Engineer: The target is an HTH hxlR-type domain-containing protein from Sphingomonadales: MKTYQPSRSPCPIGRAARVLGDRWVLLILREAFFGAERFEDFIEPLGINRAALTSRLAILQEAGLMVREPPEGKRARYMLTERAKALTPMYREMADWGAQHLFGEDEAPTDWATKVS

The starting design is an antibody Fv: VH: EVQLLESGGGLVQPGGSLRLSCAASGFPIKNSELSWVRQAPGKGLEWVSSIIVIINVTYYADSVKGRFTISRDNSKNTLYLQMNSLRAEDTAVYYCARLLSLLMERKFKEDVWGQGTTVTVSS VL: QAVLTQPASLSASPGASASLTCTLRSGINVGNKFIYWYQQKPGSPPQYLLRYSTESNKQQGSGVPSRFSGSKDASANAGILLISGLQSEDEADYYCMIWLSSDVVFGGGTKLTVL

How does it sit on the target?

Analyst: The structures and binding effects here are all inferred by computation, not observed. Numbering is sequential along each chain rather than by an antibody scheme. Binder residues are marked heavy or light, and the others are the target's.

Helical target Arg92 is a hub, forming a salt bridge with heavy Glu33 and a hydrogen bond with light Ser102 while heavy Leu103 and light Trp99 lie against it. The heavy chain also covers target Phe33, Phe34, Lys85 and Thr88, and the light chain reaches Glu93, Ala99 and Gln100.

Engineer: What does heavy Leu103Met do in CDR-H3?

Analyst: It is predicted to be neutral, so the starting design remains the current lead. Leucine rests against target Arg92, and the longer, flexible methionine also reaches Phe33 and Thr88. Either hydrophobic side chain seems adequate here.

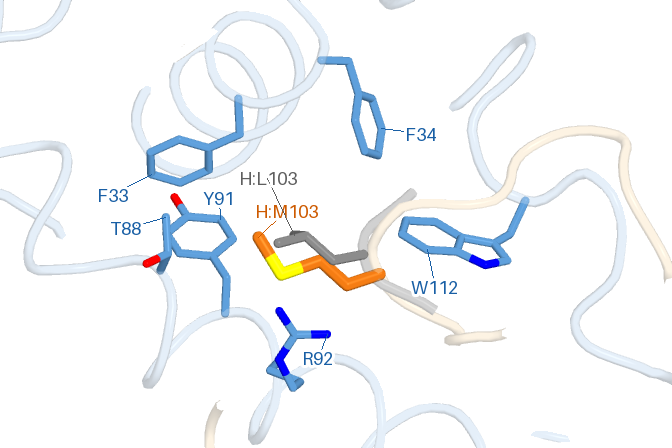
Heavy Leu103Met, with the old side chain gray, the new one orange, and target residues including Phe33, Thr88 and Arg92 blue. The close-ups each come from a single predicted structure, whose polar contacts are dashed; only those that persist from model to model count as bonds in the text.

Engineer: And light Thr54Val in CDR-L2 with light Ser101Gly in CDR-L3?

Analyst: Predicted affinity is essentially unchanged, and neither is kept. Valine sits closer to target Gln100 than threonine does, while glycine, like serine, only grazes Pro89, Arg92 and Glu93. New contacts elsewhere, including a salt bridge from light Lys33 to target Asp96, bring no net benefit.

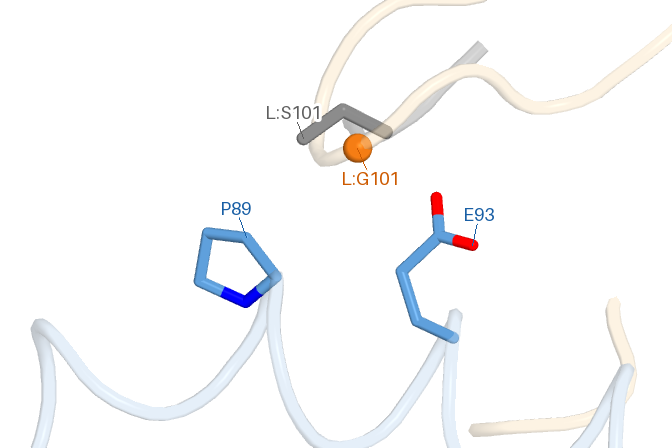
Light Ser101Gly with target Pro89 and Glu93.

Engineer: What about light Ser102Thr in CDR-L3?

Analyst: By the model, this mutant is about as likely to bind, so the current lead stands. Serine's hydrogen bond to target Arg92 gives way to contact with Pro89, whose nonpolar ring may suit threonine's extra methyl group. The two effects may cancel.

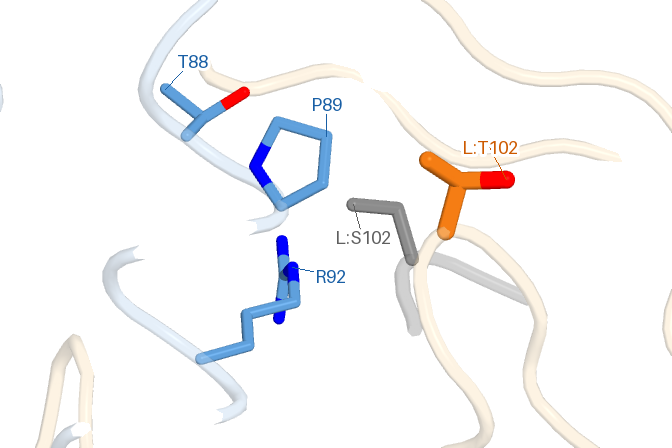
Light Ser102Thr with target Thr88, Pro89 and Arg92.

Engineer: How does heavy Ile54Val fare with light Asn57Thr?

Analyst: The pair is predicted to be beneficial and becomes the current lead. In CDR-H2, the smaller valine keeps isoleucine's contact with target loop residue Gly35. In CDR-L2, threonine stays against target Ala99 but loses asparagine's hydrogen bond to its backbone, and meets Phe103 instead of Pro109. That more hydrophobic contact could help, though neither substitution can be credited alone.

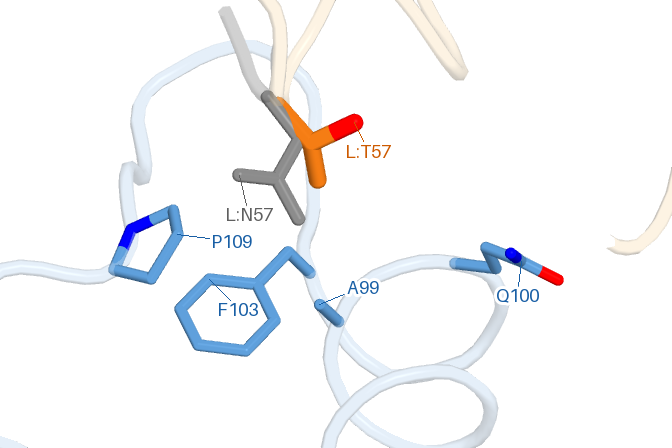
Light Asn57Thr with target Ala99, Gln100, Phe103 and Pro109.

Engineer: What happens with heavy Lys109Thr and the reversal light Thr57Asn?

Analyst: The combination is predicted to be neutral and is not carried forward. In CDR-H3, removing lysine costs a hydrogen bond to the backbone of target Thr110. Asparagine recovers its bond to Ala99 and trades Phe103 for Pro109. Light position 57 may accept either residue, although the heavy substitution could mask a difference.

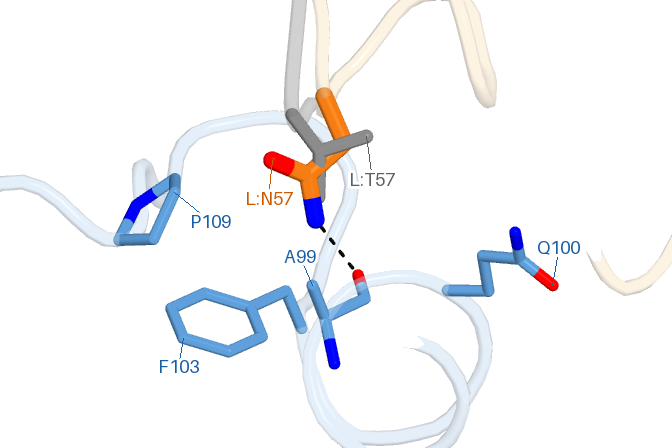
Light Thr57Asn with target Ala99, Gln100, Phe103 and Pro109.

Engineer: And light Ser53Gly in CDR-L2?

Analyst: Predicted affinity increases, making this the current lead. Both residues only brush target Gln100, but hydrogen bonds appear elsewhere: light Ser56 to the Gly104 backbone, light framework Lys72 to Gln100, and the light Ser101 backbone to Glu93. Glycine's small size and backbone freedom may let the light chain settle more closely.

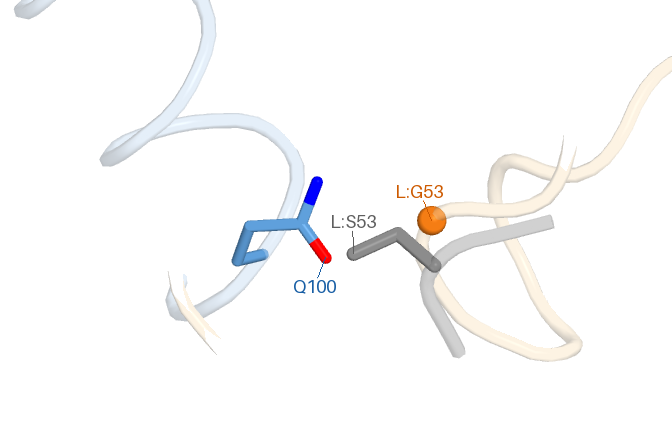
Light Ser53Gly with target Gln100.

Engineer: What does light Gly53Tyr do at that same position?

Analyst: This mutant is expected to be a much weaker binder, so glycine stays. Where glycine makes little contact, tyrosine leans on target Gln100 and hydrogen bonds to the Asp96 backbone. However, light Thr54 loses Gln100, light Ser56 loses Gly104, and heavy Leu102 loses Trp112. The order of glycine, then serine, then tyrosine suggests that bulk here displaces other contacts.

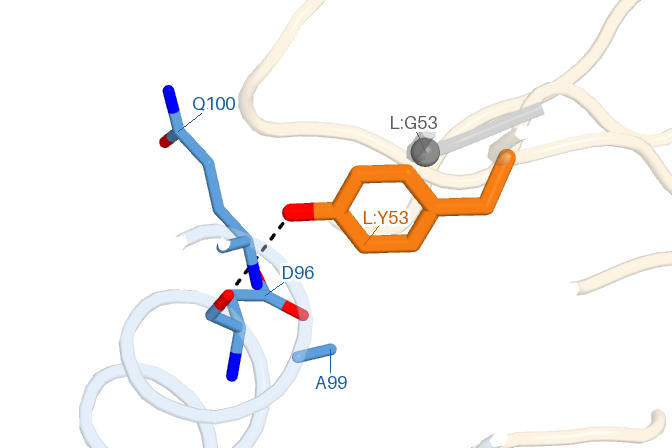
Light Gly53Tyr with target Asp96, Ala99 and Gln100.

Engineer: How about heavy Lys109Ser with light Ser102Arg?

Analyst: The mutant is more likely to bind, by the model, and becomes the current lead. Neither lysine nor serine at heavy 109 has a stable target contact in this background. At light 102, arginine lies against Pro89, giving up serine's hydrogen bond to Arg92. Heavy Ser101 now bonds to Arg92, and heavy Asn31 to the Phe34 backbone. The benefit may come from this rearrangement, since threonine at light 102 also reaches Pro89 without a gain, but the two substitutions cannot be separated.

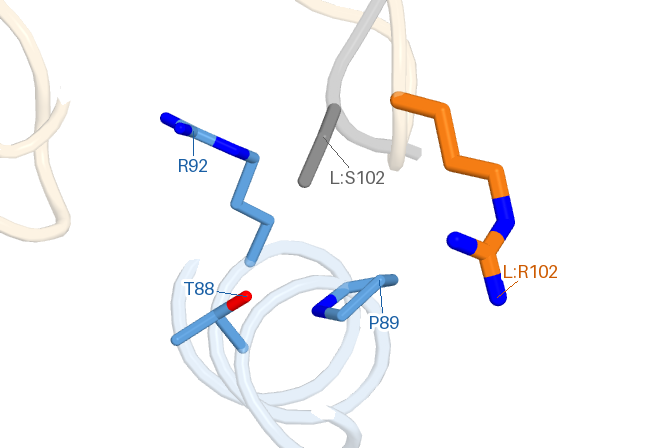
Light Ser102Arg with target Thr88, Pro89 and Arg92.

Engineer: What about heavy Glu33Trp in CDR-H1 with light Arg51Phe in the framework?

Analyst: Predicted affinity decreases sharply, and both are dropped. Tryptophan still touches target Arg92 but cannot pair with its positive charge as glutamate does. Phenylalanine loses the light arginine's marginal contact with Trp112, and heavy Leu102 parts from Ala95 and Trp112. The missing salt bridge is a plausible cause, though it is not isolated.

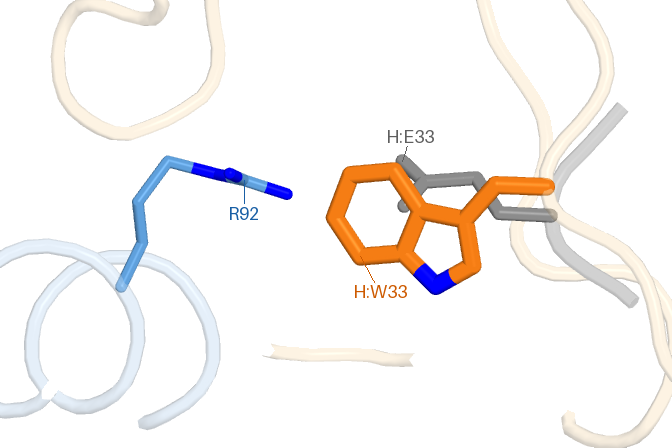
Heavy Glu33Trp with target Arg92.

Engineer: And heavy Ile52Tyr with heavy Tyr59Arg, both in CDR-H2?

Analyst: Together they are predicted to be strongly deleterious, leaving the current lead in place. The original residues both hold target Thr88, isoleucine by nonpolar contact and tyrosine by a hydrogen bond. The new tyrosine bonds to the Phe33 backbone instead, and arginine finds no lasting partner. Other heavy contacts with Phe34 and Gly35 also disappear, suggesting that the whole patch is disturbed.

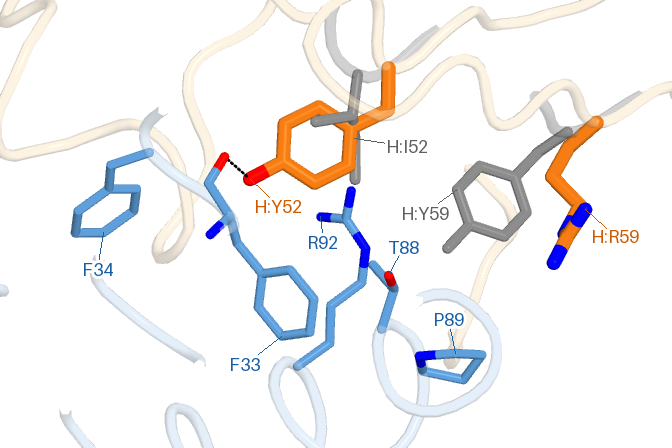
Heavy Ile52Tyr and Tyr59Arg with target residues including Phe33, Phe34 and Thr88.

Engineer: What comes of light Thr57Ser with light Trp99Leu?

Analyst: By the model, this mutant is far less likely to bind, and it is set aside. Serine, lacking threonine's methyl group, touches target Pro109 instead of Ala99 and Phe103. In CDR-L3, tryptophan's contact with Arg92 is lost, and leucine merely skims Asp96. A broad aromatic ring suits arginine's flat, charged end, so its removal may matter, but either substitution could contribute.

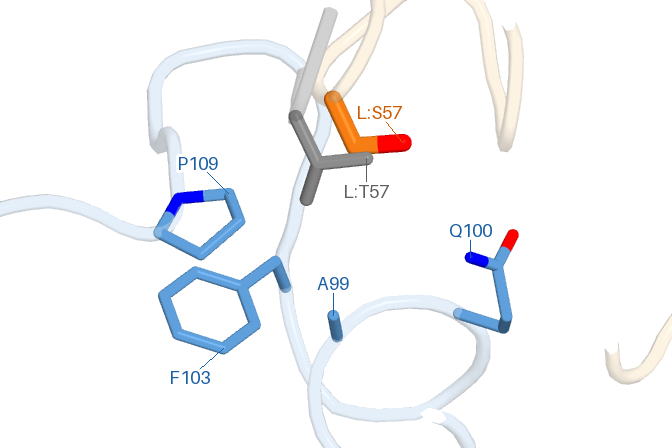
Light Thr57Ser with target Ala99, Gln100, Phe103 and Pro109.

Engineer: How does heavy Val54Pro fare?

Analyst: It is expected to be a stronger binder and takes over as the current lead. Valine contacts target Gly35, whereas proline nestles against Phe33 and Phe34. These aromatic residues offer much more nonpolar surface than glycine, and proline's constrained backbone may also steady CDR-H2.

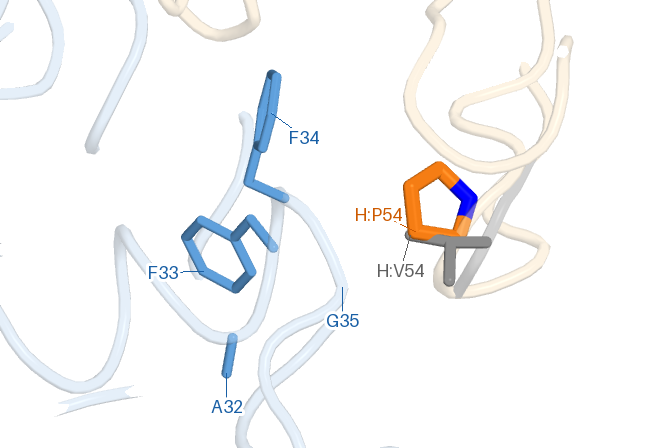
Heavy Val54Pro with target Ala32, Phe33, Phe34 and Gly35.

Engineer: And light Ser101Asn?

Analyst: Predicted affinity decreases, so serine is retained. In the current lead, serine fits against target Pro89 and Glu93 while its backbone bonds to Arg92. Asparagine keeps only the backbone bond. With glycine tolerated in an earlier pair, the position seems to suit small residues.

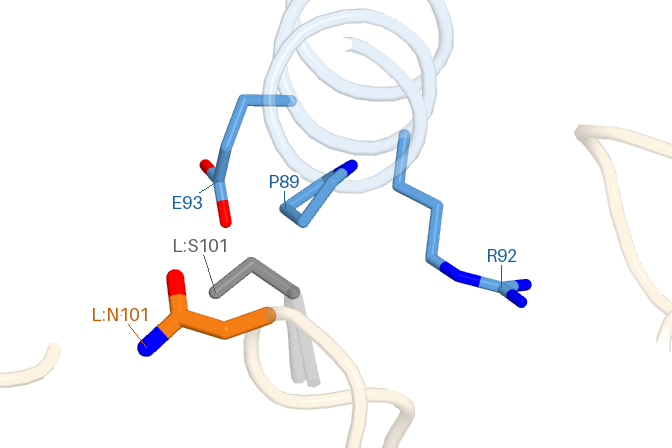
Light Ser101Asn with target Pro89, Arg92 and Glu93.

Engineer: What does heavy Leu103Asp do?

Analyst: The substitution is predicted to be highly deleterious and is not kept. Aspartate retains leucine's contacts with target Tyr91 and Arg92, and even adds a salt bridge to Arg92. Since leucine and methionine both serve here, burying a charge probably costs more than the bridge repays. Light Ser101 also loses its close fit against Pro89 and Glu93, and light Arg102 approaches the like charge of Arg92.

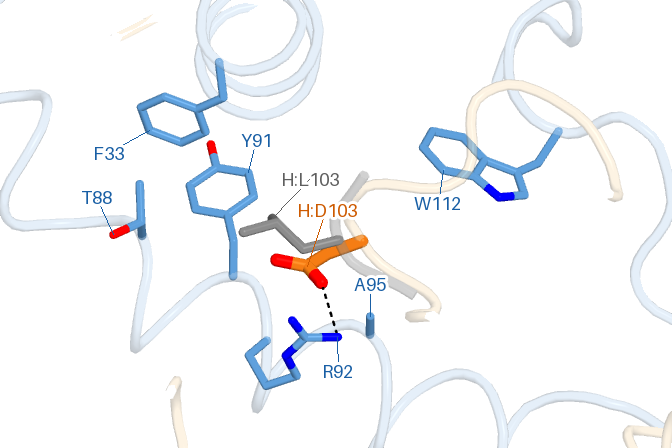
Heavy Leu103Asp with target residues including Phe33, Tyr91, Arg92 and Trp112.

Engineer: What about light Leu100Ile in CDR-L3?

Analyst: This is expected to be a weaker binder, so leucine stays. Leucine hardly reaches target Arg92, and isoleucine makes no persistent contact, so direct contacts explain little. Branching nearer the backbone may shift the loop, as neighbouring light Ser101 and light Arg102 both come away from Pro89.

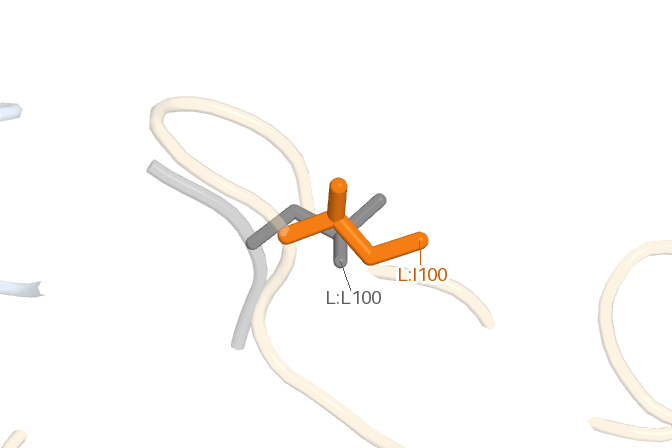
Light Leu100Ile, with no target residue close enough to be drawn.

Engineer: And heavy Glu105Leu in CDR-H3?

Analyst: The mutant is less likely to bind, by the model, and the current lead holds. Glutamate lies along target Trp112 and hydrogen bonds to it. Leucine's side chain cannot make that bond and gains no stable contact in exchange, while heavy Asn31 loses its bond to Phe34. This side of the tryptophan seems to prefer a polar partner.

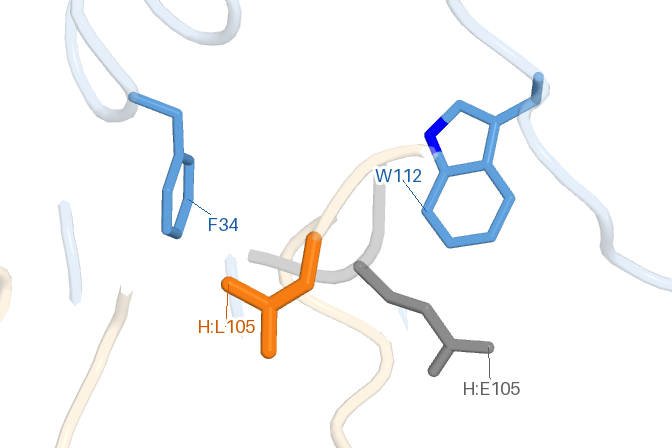
Heavy Glu105Leu with target Phe34 and Trp112.

Engineer: Which design ranks highest overall?

Analyst: The one carrying heavy Ile54Pro and Lys109Ser with light Ser53Gly, Asn57Thr and Ser102Arg, relative to the start. It is expected to be a much stronger binder than the starting design, and its interface is predicted with confidence.

Its sequence is: VH: EVQLLESGGGLVQPGGSLRLSCAASGFPIKNSELSWVRQAPGKGLEWVSSIIVPINVTYYADSVKGRFTISRDNSKNTLYLQMNSLRAEDTAVYYCARLLSLLMERKFSEDVWGQGTTVTVSS VL: QAVLTQPASLSASPGASASLTCTLRSGINVGNKFIYWYQQKPGSPPQYLLRYGTESTKQQGSGVPSRFSGSKDASANAGILLISGLQSEDEADYYCMIWLSRDVVFGGGTKLTVL

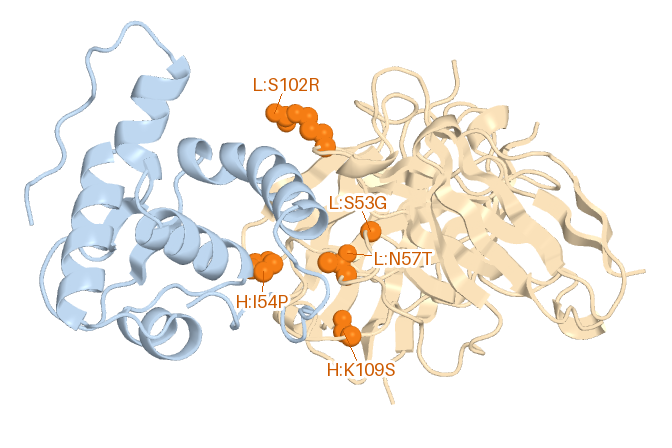
The whole final complex, with the target pale blue, the binder pale orange, and side chains that differ from the start as orange spheres.

Engineer: What does this target want from a binder?

Analyst: The predictions favor surrounding target Arg92 with an acid at heavy 33, an aromatic ring at light 99 and a hydrophobic side chain at heavy 103. They favor proline at heavy 54 against Phe33 and Phe34, heavy Ile52 and heavy Tyr59 around Thr88, and a hydrogen-bonding glutamate at heavy 105 beside Trp112. On the light chain, they prefer glycine at 53, leucine at 100 and a small residue at 101, and accommodate threonine at 57 and arginine at 102. Support for the choices at heavy 33, 52 and 59 and light 57, 99 and 102 comes from paired substitutions, so it is less certain.

They disfavor bulk at light 53, a negative charge at heavy 103, and changes that strip Thr88 or Trp112 of partners. A new hydrogen bond or salt bridge can accompany lower predicted affinity, so each substitution is best judged by what happens across the whole interface.